Biochemist: The target is an adenylate cyclase from Bacillales, possibly just one domain of it: MSQELEIEFKNILTPDEFFRLLNELSLTEDSFVTQVNDYFDTESFALKERQSALRIRHKLDRYTLTLKEPHPDGILETHQSLSSYEMQQFKEQQQLPEGDVKTALLQYGVVIDQLNHLGSLTTKRAELPWRSGLLVLDENQYLTITDYELEFEAKEYHKGKQHFEELLQHFSITTRPTLTKIQRFFEAATLL

The starting binder is a nanobody: QVQLQESGGGLVQPGGSLRLSCAASGSIDRIAGIGWYRQDPGKGRELVALIFVDIILLYAGSVKGRFTISRDNAKNTVYLEMSSLKPEDTAVYYCNAKVAGRGGGYTEFWGQGTQVTVSS

Folding the sequences together gives this model.
Amino acid sequence: MSQELEIEFKNILTPDEFFRLLNELSLTEDSFVTQVNDYFDTESFALKERQSALRIRHKLDRYTLTLKEPHPDGILETHQSLSSYEMQQFKEQQQLPEGDVKTALLQYGVVIDQLNHLGSLTTKRAELPWRSGLLVLDENQYLTITDYELEFEAKEYHKGKQHFEELLQHFSITTRPTLTKIQRFFEAATLL
Amino acid sequence: QVQLQESGGGLVQPGGSLRLSCAASGSIDRIAGIGWYRQDPGKGRELVALIFVDIILLYAGSVKGRFTISRDNAKNTVYLEMSSLKPEDTAVYYCNAKVAGRGGGYTEFWGQGTQVTVSS
């Protein structure tokens, strides 16, 4: 199955909070993997208007095309692996191979050759299994901004929320409601 | 579920200063971004200044160095300190709050606006 429901909680961190967490969780430079997210939408922002997002993630020499869609209990993610050739054909010639993401885009009435590259966001990411889910520390870089965030990918919304709040309290991290990476990217980009 | 009340607009001479206030109430603990937009007659609203979660401050290039956004968490109020005002700053200024949703989206809430007029 190429679809999954992602339930995640996120909190922006100050640099001091981020580096303190690294130390307390015994994370080192070797714990981090760099990934690059490239975002795509039409000139009329057809995906943004549906609270959706399309990205290609480059990580460990793999390219994954992902469509994110809203869901009452989280984010519905549809994944499609791309070869490096297929990634190039999409970025340069707006051609997309058959797969679940292309099918979903066509069902929205999105014209594939109108999808443009919006920009890139680079993340250094460390992941830890925690409480039947995944704890994630990110250092993100986009435009002229570097930000830090803590994420928790949970299996269930209510327990996940409770666990995340307990973790923030345990480490004395201020609770900060946080927009998604693409939403933060968009807000920063509109000021250029 | 978020209510925003602006105040502090008015008439000011070029080079003057003004302080706008936006009092937030309701479900304010879920606000992920809050800031100010302005609107000229016949045009869309443009972002002036935005605070992401008290840490990241963004300013439009046209106001950078002249305007300062800040937040008083004890009063649940966001301020826009405007100095060195120019006639082109004349607009209706709107407070805007972005409230993060459960499914990764967000909902925007708007105040009713406050008029700022810069003229001799």

How does it sit?

Structural biologist: Every structure and outcome here is a model's prediction, plausible but untested by experiment. Numbering runs sequentially along each chain, not by an antibody scheme. The binder's A32, in CDR1, rests on the target's P177–L179 loop. CDR2 spreads hydrophobic side chains over the target's I12, I145 and the helix bearing R184, E187 and L191. In CDR3, K98 and R102 form salt bridges with the target's E187 and D73, respectively.

Biochemist: What does A32W+V53L+L58S+R102W do in the first round?

Structural biologist: It ranks far lower, and the model cannot place it reliably. Tryptophan at 32 may crowd the target's P177–L179 loop, serine gives up L58's hydrophobic cover of the target's I145 and L191, and R102's charge goes. No single substitution can be blamed.

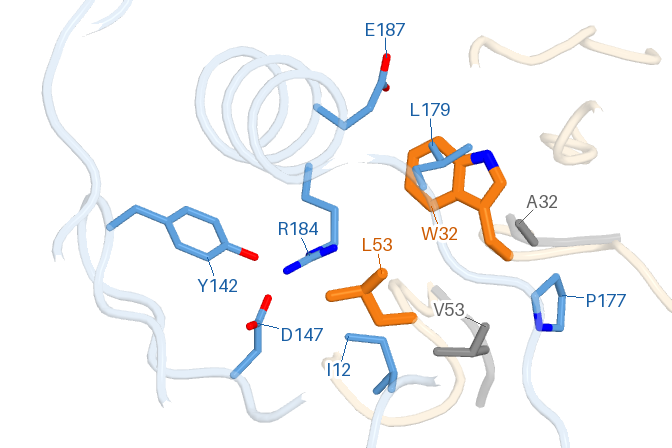
V53L and A32W near the target's I12, P177, L179 and R184, with old side chains gray, new ones orange and target residues blue. Dashes in these pictures mark polar contacts in a single prediction; a bond that most other predictions lack is treated as absent in the text.

Biochemist: And A32P alone?

Structural biologist: It is predicted to be very harmful, again without a trustworthy pose. Alanine lies against the target's P177, T178 and L179. Proline restricts the backbone and removes its amide hydrogen, which could distort CDR1 there. We keep the starting design.

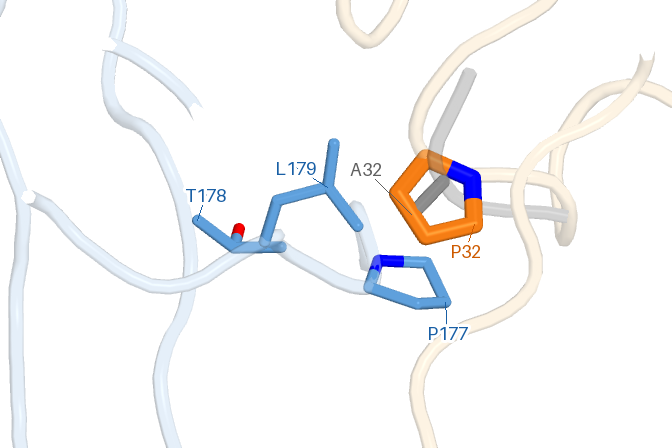
A32P beside the target's P177, T178 and L179.

Biochemist: What about A100V, in CDR3?

Structural biologist: That ranks higher and becomes the working design. Alanine only grazes the target's T178, whereas valine reaches P177 and L179. Its extra methyl groups probably bury more of these nonpolar side chains.

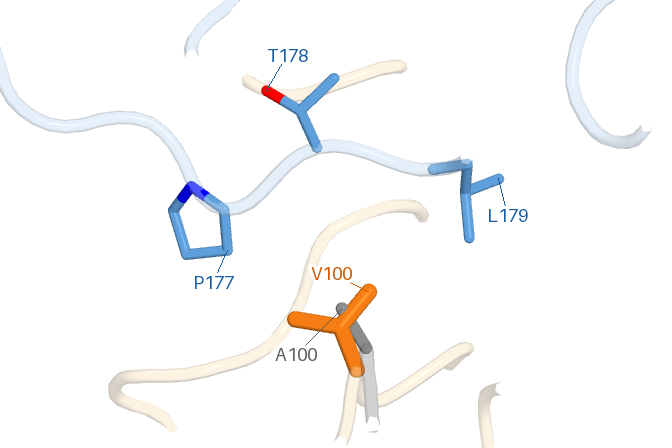
A100V with the target's P177, T178 and L179.

Biochemist: How does I55V+G105A fare?

Structural biologist: It outperforms the working design in silico, so both substitutions carry forward. Valine at 55 keeps the target's I12 and R176 but lets go of T14, while the binder's V53 gains the target's P177. Position 105 still only brushes the target's Q51 and Q183, though alanine might stiffen CDR3. The contacts don't say which change matters.

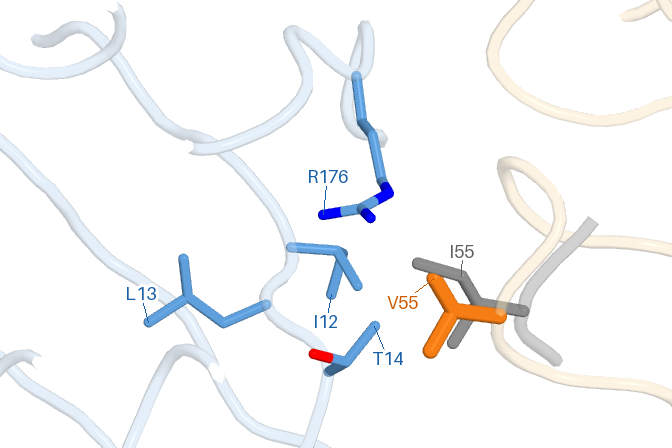
I55V among the target's I12, L13, T14 and R176.

Biochemist: Next is R30N+V55L+I56S+L58Y.

Structural biologist: Predicted affinity is much lower, and no dependable complex emerges. R30 hardly meets the target, but the other substitutions rework CDR2's hydrophobic face. Serine shortens the side chain lying on the target's D147, and tyrosine may fit poorly among its I145, A188 and L191. The cause remains unresolved.

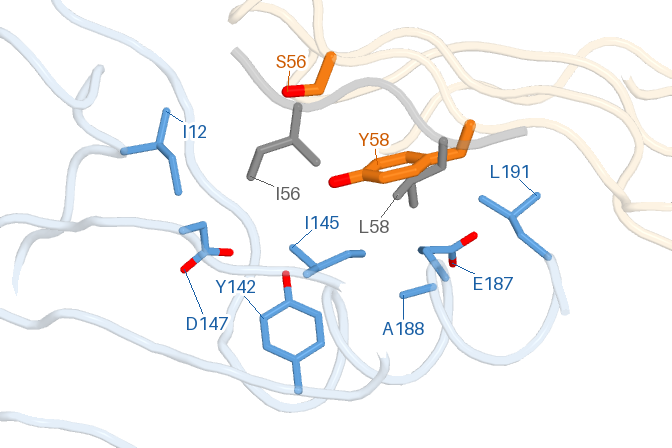
L58Y and I56S near the target's I145, D147, A188 and L191.

Biochemist: And V55F+K98Y+R102W+Y106H?

Structural biologist: This ranks far lower, with its placement uncertain. Tyrosine cannot reproduce K98's salt bridge with the target's E187, a plausible cost. But the side chains facing the target's I12, Y157 and L179 change too, so that is only a guess.

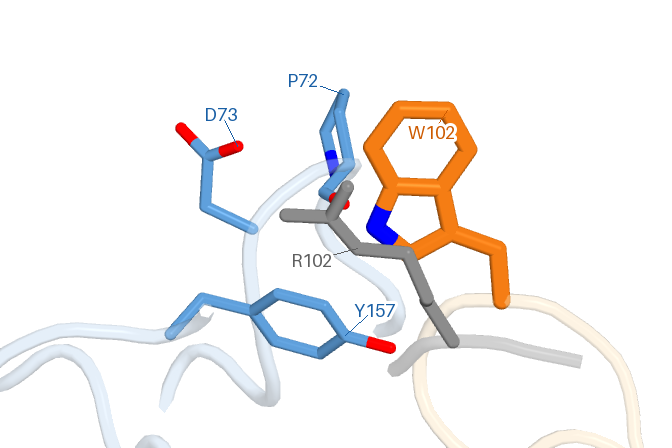
R102W, laid onto the earlier design's pose, near the target's P72, D73 and Y157.

Biochemist: What happens with V53L+K98R+V100I+R102Y?

Structural biologist: It underperforms badly in silico. Arginine at 98 preserves the salt bridge to the target's E187, and tyrosine at 102 still meets its Y157. However, the binder's positions 52, 98 and 100 all leave the target's L179, and leucine at 53 swaps the target's R176 and P177 for D147 and R184. The binder's Y37 also loses a hydrogen bond to the target's E187. The interface seems to shift despite some conservative chemistry.

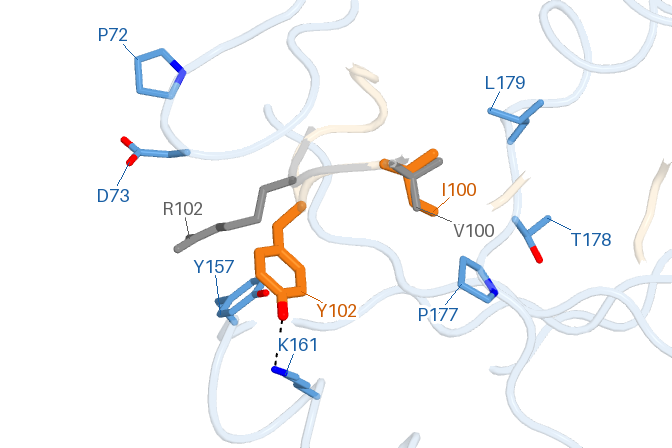
R102Y and V100I with the target's D73, Y157, P177 and L179.

Biochemist: What does V53L do by itself?

Structural biologist: It is predicted to bind far worse. Leucine again leaves the target's R176 and P177, now touching T178 and R184. The binder's V55, I56 and L58 lose the target's I12, D147 and I145, respectively. I infer that the longer side chain displaces CDR2, which could also account for much of the previous round.

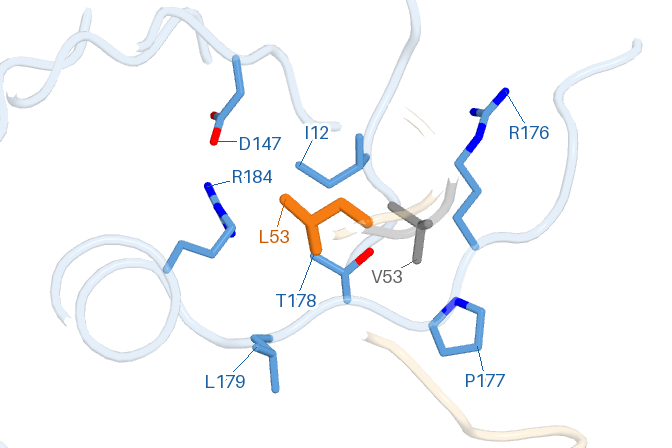
V53L amid the target's I12, R176, P177, T178 and R184.

Biochemist: How about D29K+R102Y+G103Q+Y106W?

Structural biologist: It ranks about level, and the working design stays. Tyrosine at 102 hydrogen-bonds to the target's backbone at P72 and G74, glutamine at 103 to its backbone at E8, and tryptophan at 106 to its Q183. Meanwhile the binder's G104 loses its backbone hydrogen bond to that glutamine, and position 29 stays peripheral. The new polar contacts may merely repay the cost of shedding water.

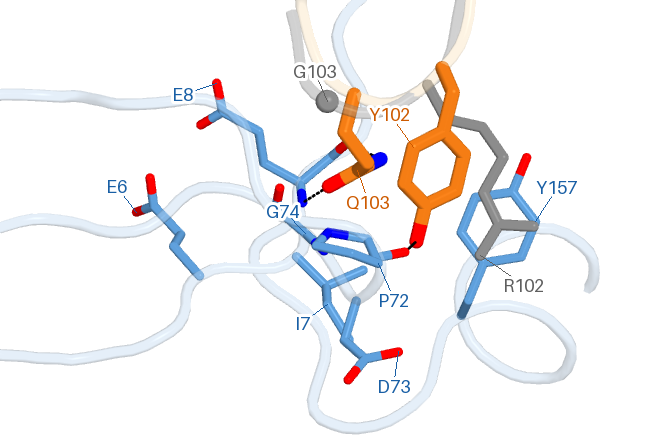
G103Q and R102Y near the target's E8, P72, G74 and Y157.

Biochemist: What about F52R, in CDR2?

Structural biologist: It is predicted to be helpful and joins the working design. Phenylalanine lies against the target's L179, R184 and E187. Arginine forms salt bridges with the target's D147 and E187, and hydrogen-bonds to Y142 and the backbone of R184. Satisfying these polar groups apparently outweighs R184's nearby positive charge. The binder's D54 also gains a salt bridge to the target's R176, although its Y37 and V53 lose contacts.

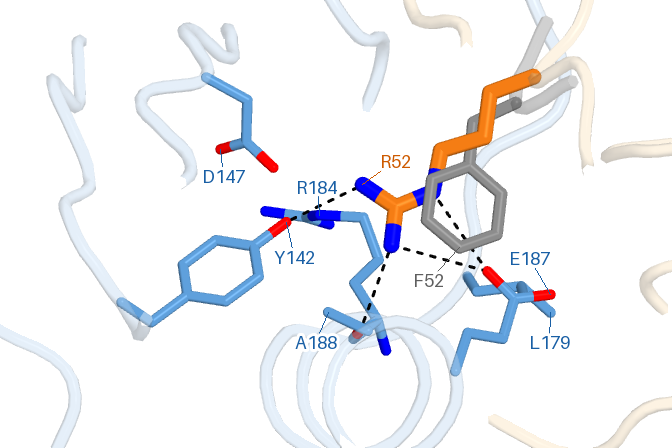
F52R with the target's Y142, D147, R184 and E187.

Biochemist: Then A32S+V55L+Y59R+K98F?

Structural biologist: The variant ranks much lower, and the model settles on no convincing arrangement. Phenylalanine removes K98's salt bridge with the target's E187, serine puts a hydroxyl against its P177–L179 loop, and leucine reshapes the contact with its I12 and T14. Y59 scarcely reaches the target. These effects cannot be separated.

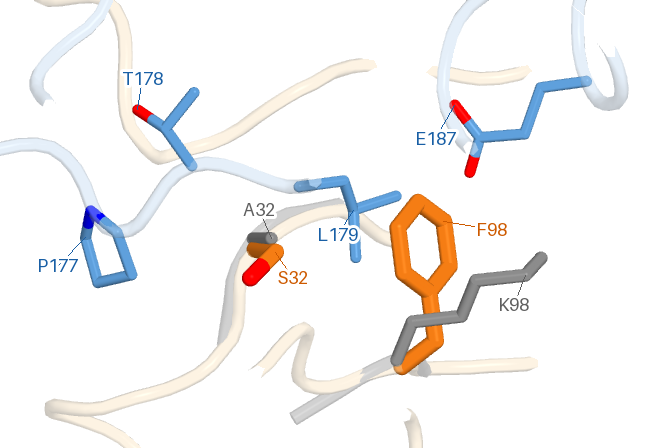
K98F and A32S, laid onto the earlier design's pose, by the target's P177, L179 and E187.

Biochemist: What does R52Y give?

Structural biologist: Lower predicted affinity, so arginine stays. Tyrosine rests against the target's L179 and R184 but makes none of arginine's salt bridges or hydrogen bonds, and the binder's D54 parts from the target's R176. With both aromatics trailing arginine, this site appears to prefer a positive charge.

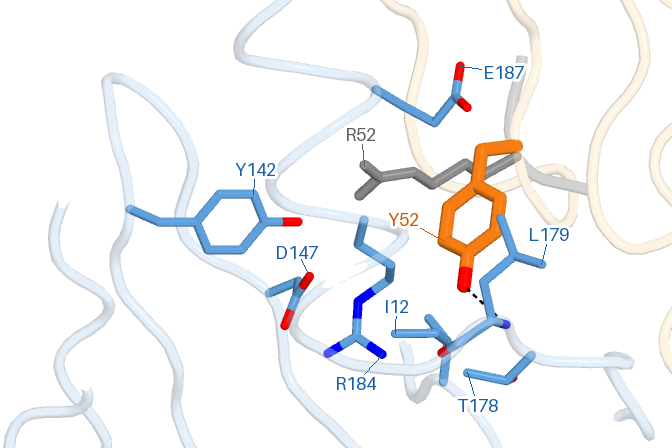
R52Y near the target's Y142, D147, L179, R184 and E187.

Biochemist: And R30K, in CDR1?

Structural biologist: It is predicted to be harmless, with no gain, and is not kept. Arginine now leans on the target's P177; lysine gives that up and sits near the like-charged K161. Neither interaction seems to count for much.

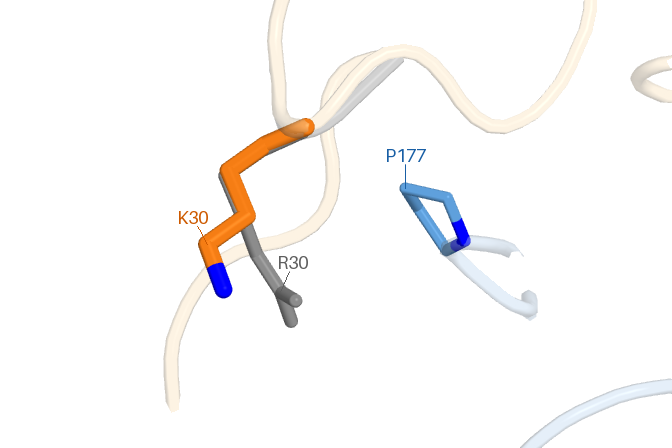
R30K beside the target's P177.

Biochemist: What about its neighbor, D29S?

Structural biologist: The ranking is essentially unchanged, so D29 remains. Aspartate and serine both just skim the target's P177, so the charge presumably has little to do here.

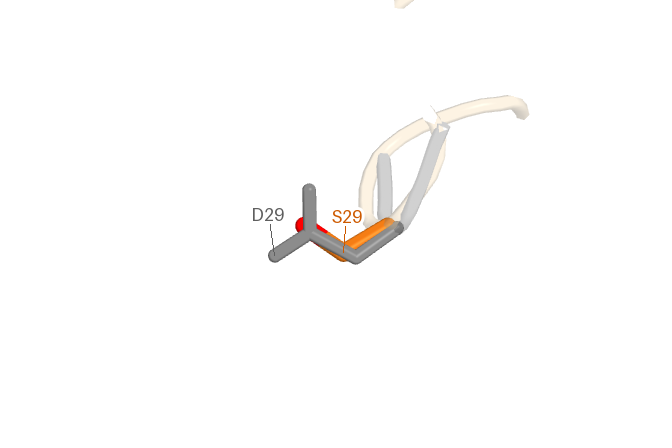
D29S, with no target residue close enough to be drawn.

Biochemist: How does I28T+R30N+G33T+V53G come out?

Structural biologist: It is predicted to bind better, and the whole set enters the working design. Threonine at 33 hydrogen-bonds to the target's E187, where glycine made no steady contact. Positions 30 and 53 ease away from the target's P177 and R176, and 28 stays out of contact. The binder's L47 and L50 gain the target's T190 and L191, while its V55 loses the target's I12. The new hydrogen bond and extra room at 53 are attractive explanations, but neither is isolated.

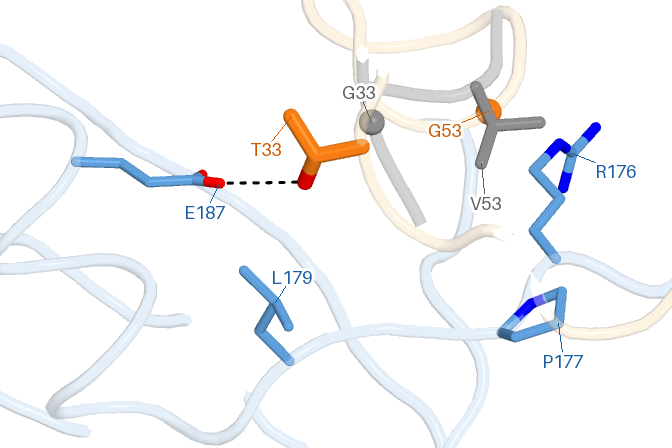
G33T and V53G with the target's R176, P177, L179 and E187.

Biochemist: And T33P+Y106H?

Structural biologist: That pair underperforms in silico and is dropped. Proline touches the target's L179 and E187 but cannot donate threonine's hydrogen bond, and the binder's L50 loses the target's L191. Histidine keeps tyrosine's contacts and adds hydrogen bonds to the target's Q51 and Q183. I suspect the proline, though either could be responsible.

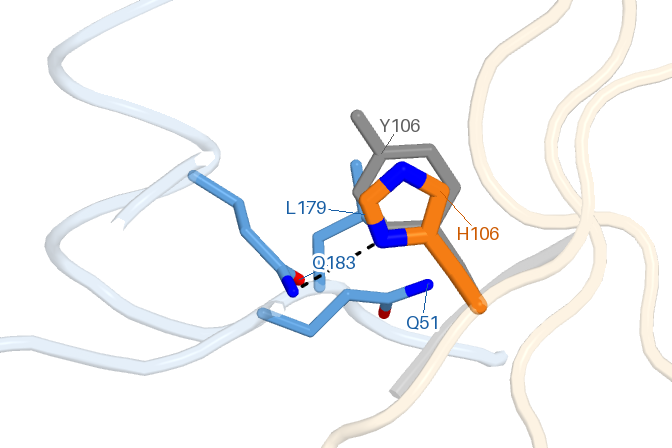
Y106H with the target's Q51, L179 and Q183.

Biochemist: What does V55I do?

Structural biologist: It ranks about the same, so valine stays. Isoleucine adds the target's I12 and L13 to valine's contacts with T14 and R176, without evident benefit. Either branched side chain seems acceptable in this setting.

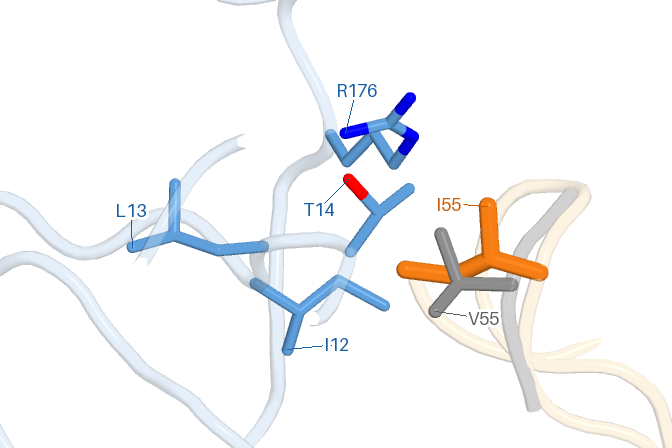
V55I among the target's I12, L13, T14 and R176.

Biochemist: Which design is best overall?

Structural biologist: The one carrying I28T+R30N+G33T+F52R+V53G+I55V+A100V+G105A. It ranks far higher than the start, and its interface is predicted with confidence. Its sequence is: QVQLQESGGGLVQPGGSLRLSCAASGSTDNIATIGWYRQDPGKGRELVALIRGDVILLYAGSVKGRFTISRDNAKNTVYLEMSSLKPEDTAVYYCNAKVVGRGGAYTEFWGQGTQVTVSS

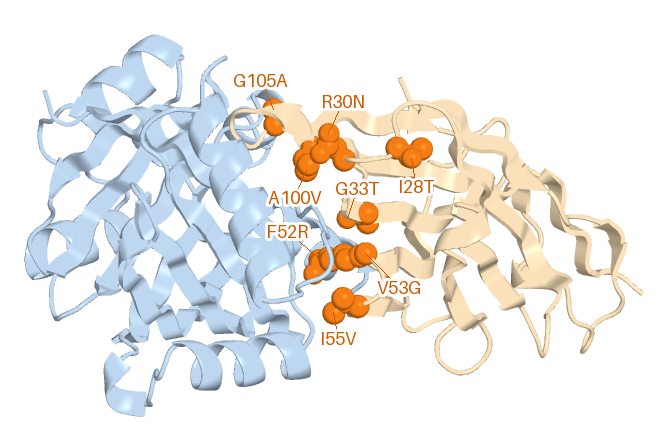
The final complex, with the target pale blue, the binder pale orange and side chains that differ from the start as orange spheres.

Biochemist: So what does this target want from a binder?

Structural biologist: The predictions favor a polar center with hydrophobic flanks. At the center, the target's E187 takes salt bridges from the binder's R52 and K98 and a hydrogen bond from its T33. R52 also engages the target's D147 and Y142, and has the clearest support from single substitutions. Nearby, the binder's D54 pairs with the target's R176.

On one flank, the target's P177–L179 loop suits compact nonpolar side chains, alanine at binder position 32 and valine at 100. On the other, the binder's L47, L50 and L58 cover the target's L191 and its surroundings. The binder's G104 and Y106 hold the target's Q183 and Q51 through backbone hydrogen bonds. Binder position 55 accepts valine or isoleucine, and 29 and 30 appear tolerant.

The predictions argue against proline at 32, leucine at 53, where valine or glycine serves, and aromatics at 52. Replacing K98 or L58, or putting proline at 33, also looks risky, though that evidence comes only from combined substitutions.